Fitting a helical minibinder to an LprI-domain protein

How can a small protein grip a surface that is both oily and acidic? The target, a lysozyme inhibitor LprI N-terminal domain-containing protein from Thalassomonas, offers a mostly helical site where aromatic and aliphatic side chains lie among carboxylates and the occasional arginine. A binder has to cover the nonpolar groups while leaving the charges with partners or water. All structures and binding outcomes here are computational estimates, and none has been measured.

The target sequence, possibly one domain of the protein: MYDSDSIDQDDLPDCEAKLKQIRSKSLELCDSFNKFSDECSFLCDAFAAVAREPDCITPETSEGIWYVNYRLKMQIRDYRDQIDEIHQGLQKLKLEQ

The starting 88-residue minibinder: MDSRELNETALEIARILMRLARGASPREVKRELRRIARRLRRELPRMIAEGASPDNIRRARALISIYDFLANSTPERLRRIVREAARQ

Predicted complex (target, then binder):
């Protein structure tokens, strides 16, 4: 009834393929996060500079800045979720060895 | 226009302004900002007609406002904003 023989030598290439896939995703994630981090840092400082000149800011412009900042936060959360997926994938491979 | 396109447009502001820090002219940068604002204005009635959520309509309006603000800023203000951002 138990599948004690479910793991054999032919499963090693399958595990290596899964690990290679996770490694590739990790590299792509690092590259995209580096670009996003630069853009996010730039925008934070740009909006701070805009705030120093309040005479030119209408409520509508304020809402626009708020929305862009909201999207920056959601993008950060998305990167966090992708990092968690990579971690969980590595944990599953470790447990399946 | 859906939420994914709105998000991409919101994040594009950084790329456009960073061009100014890298030597693009304020005129080129303002032209690009105006082009995006005009695109958003064309999309807004379509979004409304297609029954887009009130949140997405509000977000599209907010994006138009920030793009217009930047596009209508003087070259001196744009350079000042970008200089402060590039300095950290």
């Amino acid at each position: 009834m138990y599948d004690s023989d479910s793991i054999d030598q032919d499963d090693l290439p399958d595990c290596e393929a899964k690990l290679k896939q996770i490694r590739s995703k990790s590299l792509e994630l690092c590259d995209s996060f580096n670009k996003f981090s630069d853009e996010c840092s730039f925008l934070c400082d740009a909006f701070a500079a805009v705030a120093r000149e309040p005479d030119c800011i209408t409520p509508e412009t304020s809402e626009g800045i708020w929305y862009v900042n909201y999207r920056l936060k959601m993008q950060i959360r998305d990167y966090r979720d992708q990092i968690d997926e990579i971690h969980q994938g590595l944990q599953k491979l470790k447990l399946e060895q | 226009m859906d939420s994914r396109e709105l998000n991409e447009t919101a994040l594009e502001i950084a790329r456009i302004l960073m061009r100014l820090a890298r030597g693009a002219s304020p005129r080129e940068v303002k032209r690009e900002l105006r082009r995006i604002a005009r695109r958003l204005r064309r999309e807004l009635p379509r979004m409304i007609a297609e029954g887009a959520s009130p949140d997405n309509i509000r977000r599209a309006r907010a994006l138009i406002s920030i793009y217009d603000f930047l596009a209508n800023s003087t070259p001196e203000r744009l350079r000042r904003i970008v200089r402060e951002a590039a300095r950290q």

The binder meets the target through helices 1, 3 and 4. Each step alters the best design so far, called the template, and is compared with it.

Step 1. What does S65A + I66V, in helix 3, do?

Result: The modelled interface improves. Binder Ala65 gives up serine's hydrogen bonds to the backbone of target Glu60 and Thr61 and rests against these residues instead. Binder Val66 keeps isoleucine's contacts with target Gly64 and Ile65 and adds Thr61. Smaller side chains may let the helices sit closer, though neither change is tested alone. Both enter the template.

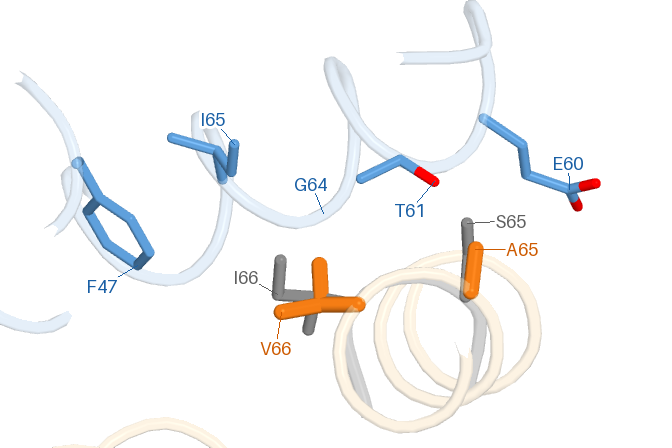
S65A + I66V beside target Glu60, Thr61, Gly64 and Ile65, with old side chains gray, new ones orange and target residues blue. Only one of the repeated predictions is pictured each time, with dashes for its possible hydrogen bonds; the text counts only contacts that most of the models share.

Step 2. How does F69D + R77V, in helices 3 and 4, fare?

Result: It is predicted to bind far worse, with no reliable placement on the target. In the template, binder Phe69 covers target Val50, Cys56 and Thr61, while binder Arg77 forms a salt bridge with target Glu53. Putting a carboxylate on that patch or removing the charge pair could each be costly.

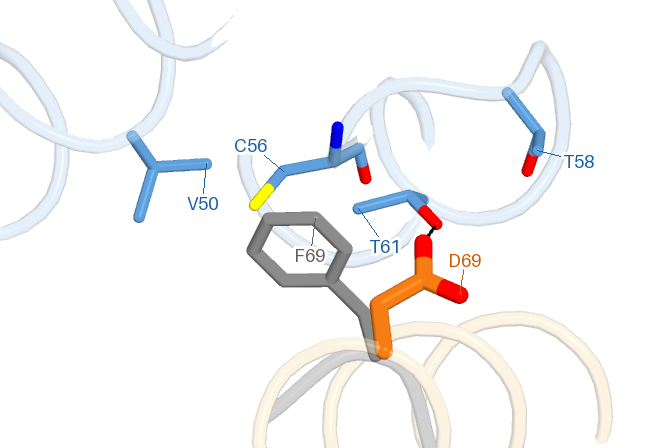
F69D near target Val50, Cys56, Thr58 and Thr61.

Step 3. What about R61H + Q88R, in helix 3 and at the chain's end?

Result: The prediction is essentially unchanged, and the template stays. Binder Arg61 only grazes target Glu60, and histidine finds no lasting partner. Binder Arg88 touches target Asp45 as glutamine does, but also approaches the like charge of target Arg52. Both positions seem peripheral.

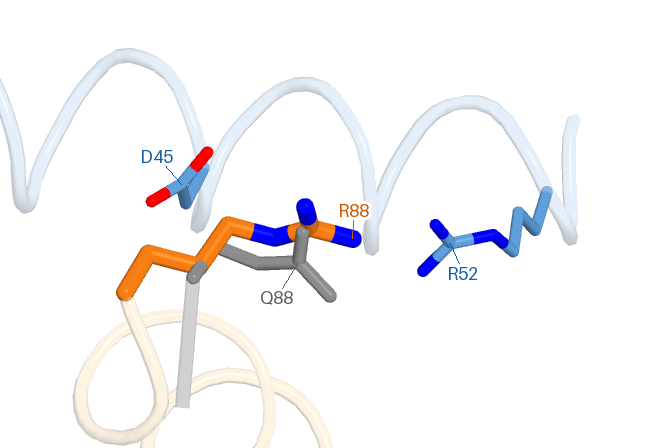
Q88R with target Asp45 and Arg52.

Step 4. What happens with A85M in helix 4?

Result: The modelled interface deteriorates sharply, leaving no dependable bound structure. The methyl group of binder Ala85 sits against target Phe42, Asp45 and Ala46. Methionine is also nonpolar, so the likely problem is its length where the helices meet closely.

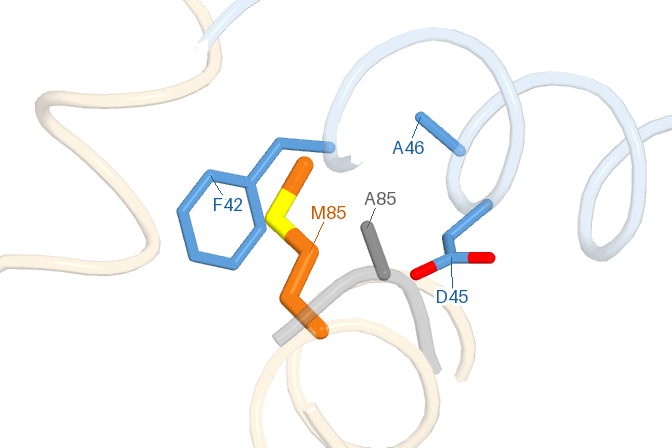
A85M with target Phe42, Asp45 and Ala46.

Step 5. How does F69W, one aromatic residue for another, compare?

Result: It comes out far behind in the prediction, and its position on the target is uncertain. The space that binder Phe69 occupies among target Val50, Cys56 and Thr61 probably cannot take tryptophan's broader double ring.

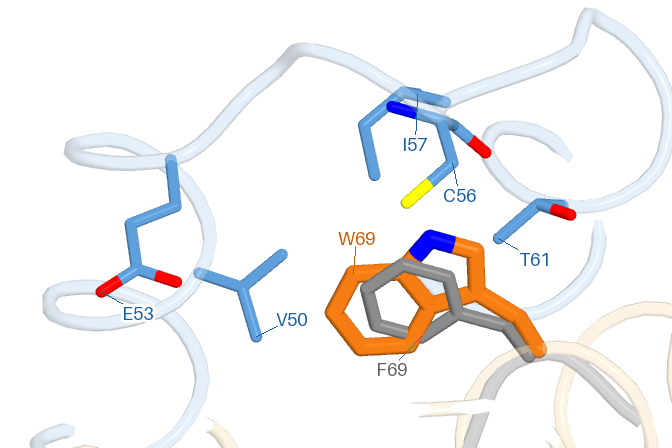
F69W amid target Val50, Glu53, Cys56, Ile57 and Thr61.

Step 6. What follows from R15K + F69I, in helices 1 and 3?

Result: The pair is computed to be unfavorable. Binder Lys15 leans on target Glu39, which arginine only brushes, and binder Ile69 keeps phenylalanine's partners. Nearby, however, binder Val66 loses target Thr61, binder Ile81 loses target Val50, and binder Arg80 loses its salt bridge to target Glu53. A branched side chain may support the surrounding packing less well than a flat ring.

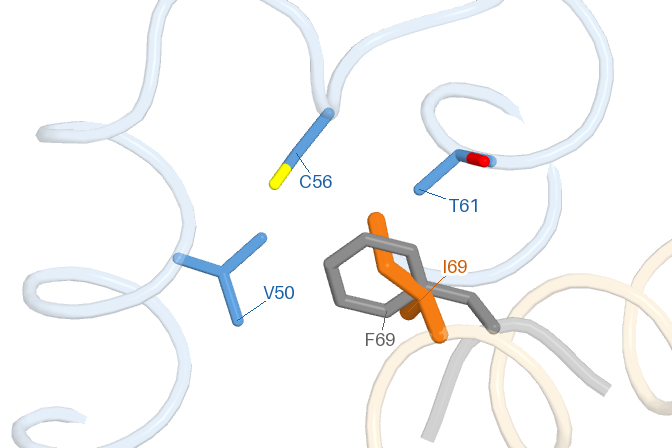
F69I against target Val50, Cys56 and Thr61.

Step 7. Where does A14L + F69S land?

Result: Predicted binding is much worse, and no trustworthy complex emerges. Binder Ala14, in helix 1, lies against target Glu39 and Leu43, where leucine may be crowded. Serine meanwhile removes the binder ring that covers target Val50. Either change could be responsible.

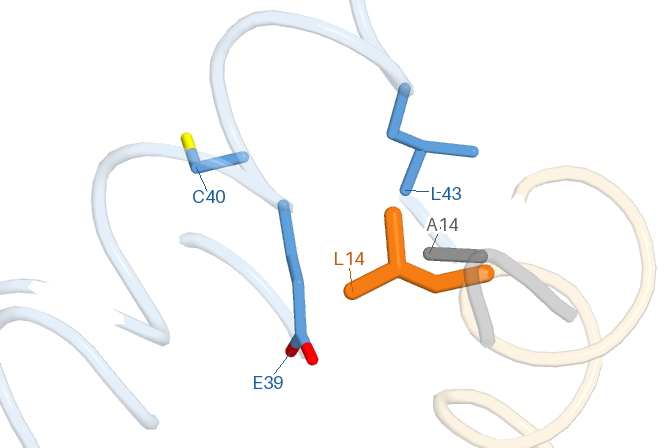
A14L beside target Glu39, Cys40 and Leu43.

Step 8. What is the effect of N7A + L11A in helix 1?

Result: The prediction holds about level, so the template is kept. Binder Asn7 hydrogen-bonds to target Tyr67 and Arg71; alanine still touches Arg71 and bonds to Tyr67 through its backbone. Binder Leu11 lies on target Arg71 and Leu72, whereas alanine just skims target Gln75. These side chains apparently contribute little here.

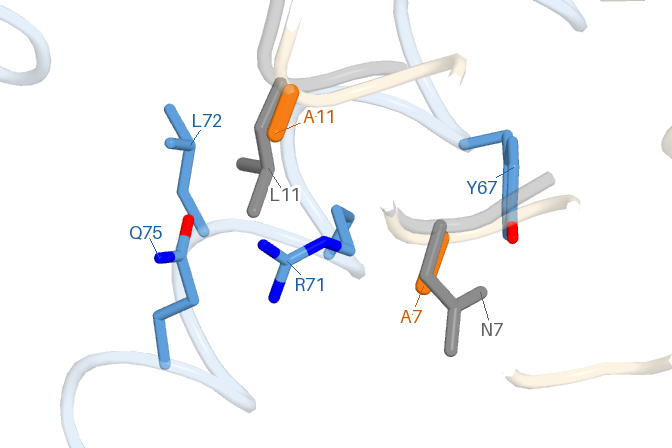
N7A + L11A with target Tyr67, Arg71, Leu72 and Gln75.

Step 9. How does the design respond to A14K + A85G?

Result: It falls far behind in the prediction, without a credible docked arrangement. Lysine puts a long, charged chain where a methyl group meets target Glu39 and Leu43. Glycine removes the methyl facing target Phe42 and may loosen binder helix 4. Their effects cannot be separated.

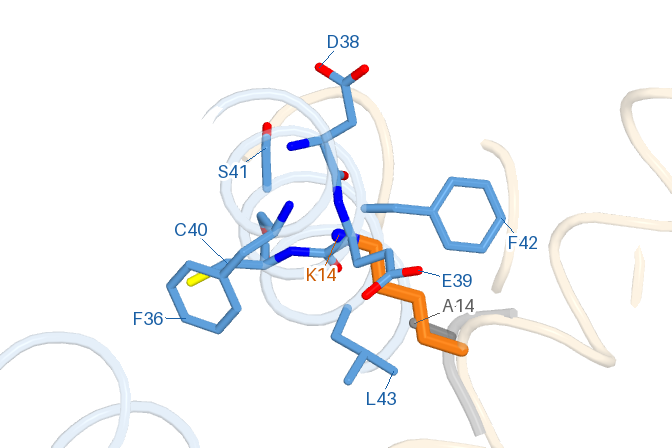
A14K, overlaid on the template's pose, among target Phe36, Glu39, Phe42 and Leu43.

Step 10. What comes of F69K + I81V?

Result: The combination is computed to be strongly unfavorable, and the binding mode is unresolved. Binder Phe69 and Ile81 both cover target Val50, with the isoleucine also reaching target Ala46. Charging one and shortening the other plausibly undoes this shared nonpolar patch.

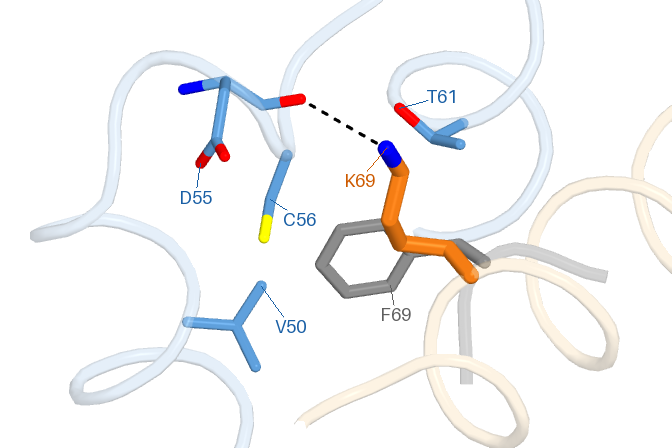
F69K near target Val50, Asp55, Cys56 and Thr61.

Step 11. And N7Y + A85E?

Result: The modelled interface deteriorates greatly, so that new contacts cannot be assigned. Tyrosine replaces the binder asparagine bonded to target Tyr67 and Arg71. Glutamate brings bulk and negative charge beside target Asp45, a plausible cause given step 4, although tyrosine may contribute.

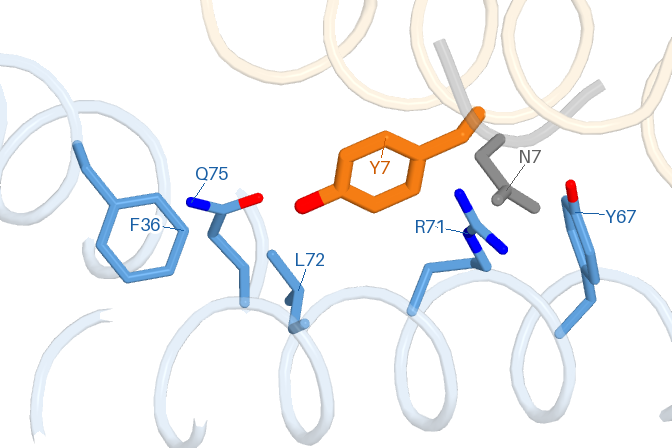
N7Y with target Phe36, Tyr67, Arg71, Leu72 and Gln75.

Step 12. What does A62S + F69Y, in helix 3, bring?

Result: This design is predicted to bind better. Binder Ser62 touches target Glu63 as alanine does. Binder Tyr69 keeps target Val50 and Thr61 and meets Ile57 in place of Cys56, while binder Arg77 gains a hydrogen bond to the backbone of target Glu53. Tyrosine preserves the single ring, and its hydroxyl may suit the adjoining target loop, but the credit belongs to the pair. Both changes join the template.

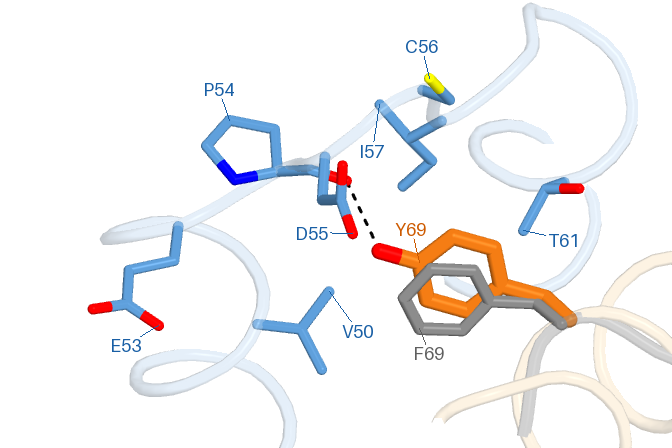
F69Y with target Val50, Thr61 and the loop from Glu53 to Ile57.

Step 13. How does S62T + E84W, in helices 3 and 4, turn out?

Result: It trails the template by a wide margin in the prediction. Binder Ser62 had touched target Glu63, and binder Glu84 had rested on target Ala49 and formed a salt bridge with target Arg52. Neither replacement holds a consistent contact, the binder shifts, and its Ala10 leaves target Arg71. Added bulk or the lost charge pair could explain this.

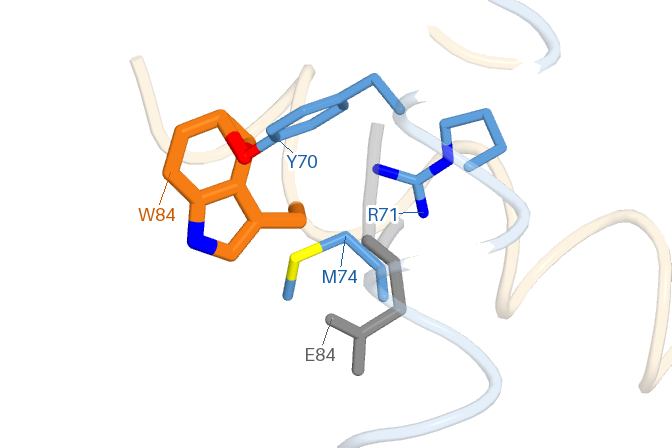
E84W, with the old binder overlaid on the new pose, near target Tyr70, Arg71 and Met74.

Step 14. What does R59M do in helix 3?

Result: The modelled interface improves greatly. Binder Arg59 lies against target Tyr67, whereas methionine also reaches Val68 and Arg71. A flexible, uncharged chain probably suits this nonpolar patch and avoids repelling the target arginine. Helix 1 adjusts too: binder Ser3 hydrogen-bonds to target Arg71, binder Asn7 moves its packing from that arginine to target Gln75, and binder Leu11 meets target Phe36, while binder Ala10 loses target Tyr67 and Arg71. The change is carried forward.

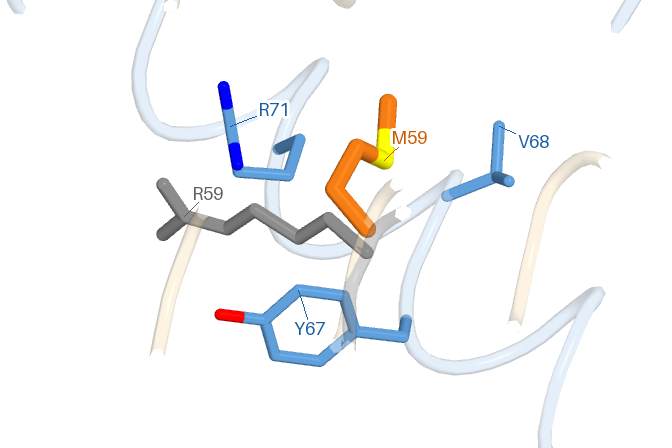
R59M, with the old binder overlaid on the new pose, beside target Tyr67, Val68 and Arg71.

Step 15. What happens with A14R + A85V?

Result: The variant is predicted to bind far worse. Binder Arg14 forms a salt bridge with target Glu39 but gives up alanine's contact with target Leu43, and binder Arg15 loses its own bridge to that glutamate. Binder Val85 keeps target Phe42 and Asp45 but loses Ala46. One salt bridge seems merely to replace another while close packing suffers.

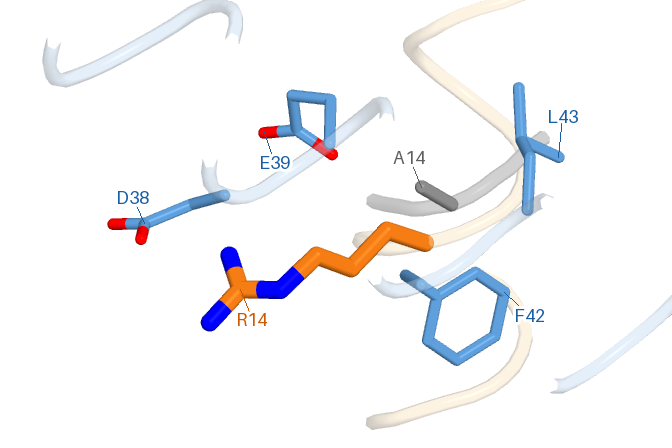
A14R with target Asp38, Glu39, Phe42 and Leu43.

Step 16. How does R58A + A65S, in helix 3, compare?

Result: The computed outcome is about even, and neither change is adopted. Binder Ala58 loses arginine's salt bridge to target Glu63 but still touches target Tyr67. Binder Ser65 only brushes target Glu60 and Thr61, where alanine rests on Glu60. New links to target Arg71, a salt bridge from binder Asp55 and a backbone hydrogen bond from binder Ser3, may compensate.

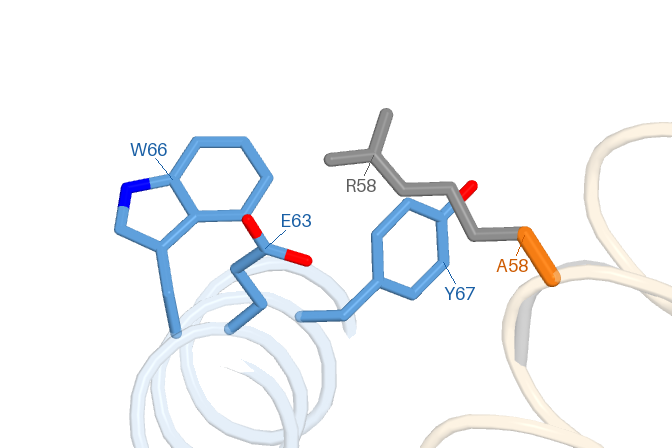
R58A near target Glu63, Trp66 and Tyr67.

Step 17. What about I13K + A65L, in helices 1 and 3?

Result: The modelled interface deteriorates. Binder Lys13 keeps isoleucine's contact with target Leu43 and adds Phe47, while binder Leu65 stays on target Glu60. Some contacts form elsewhere, but binder Asn7 loses target Arg71 and Gln75, and binder Ala14 loses target Phe42. A charge among nonpolar residues may be the cost, though leucine's bulk cannot be excluded.

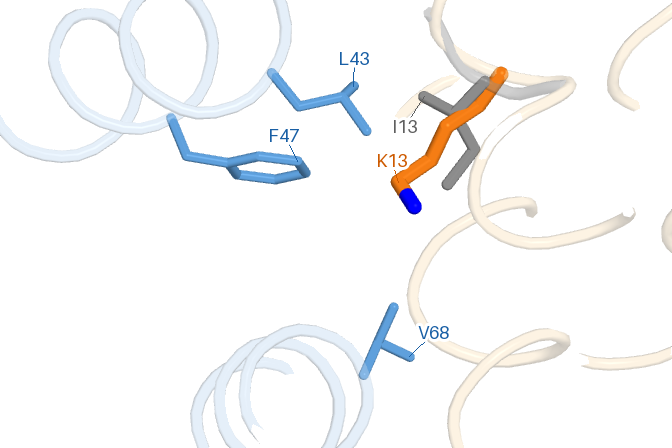
I13K beside target Leu43, Phe47 and Val68.

The best design overall is the template from step 14, carrying R59M + A62S + S65A + I66V + F69Y. It is predicted to bind far better than the start, and its interface is modelled with confidence.

Its sequence: MDSRELNETALEIARILMRLARGASPREVKRELRRIARRLRRELPRMIAEGASPDNIRMARSLIAVYDYLANSTPERLRRIVREAARQ

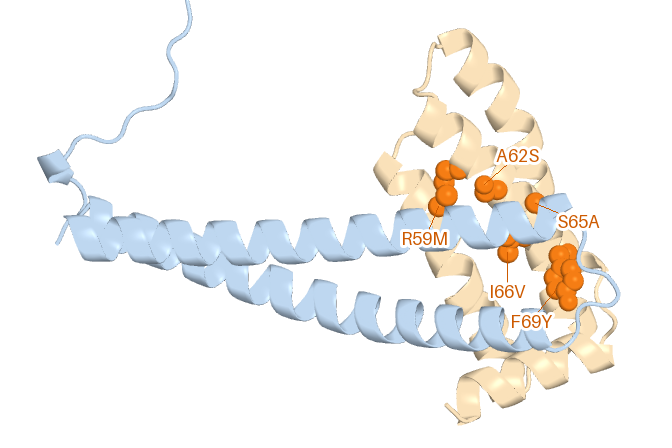
The final complex, with the target pale blue, the binder pale orange and side chains that differ from the start as orange spheres.

What, then, does this target want? The predictions favor an uncharged, flexible side chain at binder position 59, where methionine spans target Tyr67, Val68 and Arg71; this is the clearest gain from a single change. At binder position 69 they favor a single aromatic ring, tyrosine or phenylalanine, against target Val50 and Thr61. They also favor small residues where helices meet: alanine at binder positions 14 and 85 around target Phe42, and binder Ala65 with Val66 along target Glu60 to Ile65.

The favored design keeps binder Ile13 and Ile81 on nonpolar patches and pairs binder Arg77 and Arg80 with target Glu53, though their separate contributions are untested. Binder positions 7, 11, 58, 61 and 88 appear more forgiving. The predictions argue against extra bulk at binder position 85 and tryptophan at 69. From paired changes, and so less certainly, they also argue against enlarging position 14, removing the ring at 69, or placing charges on the target's nonpolar core.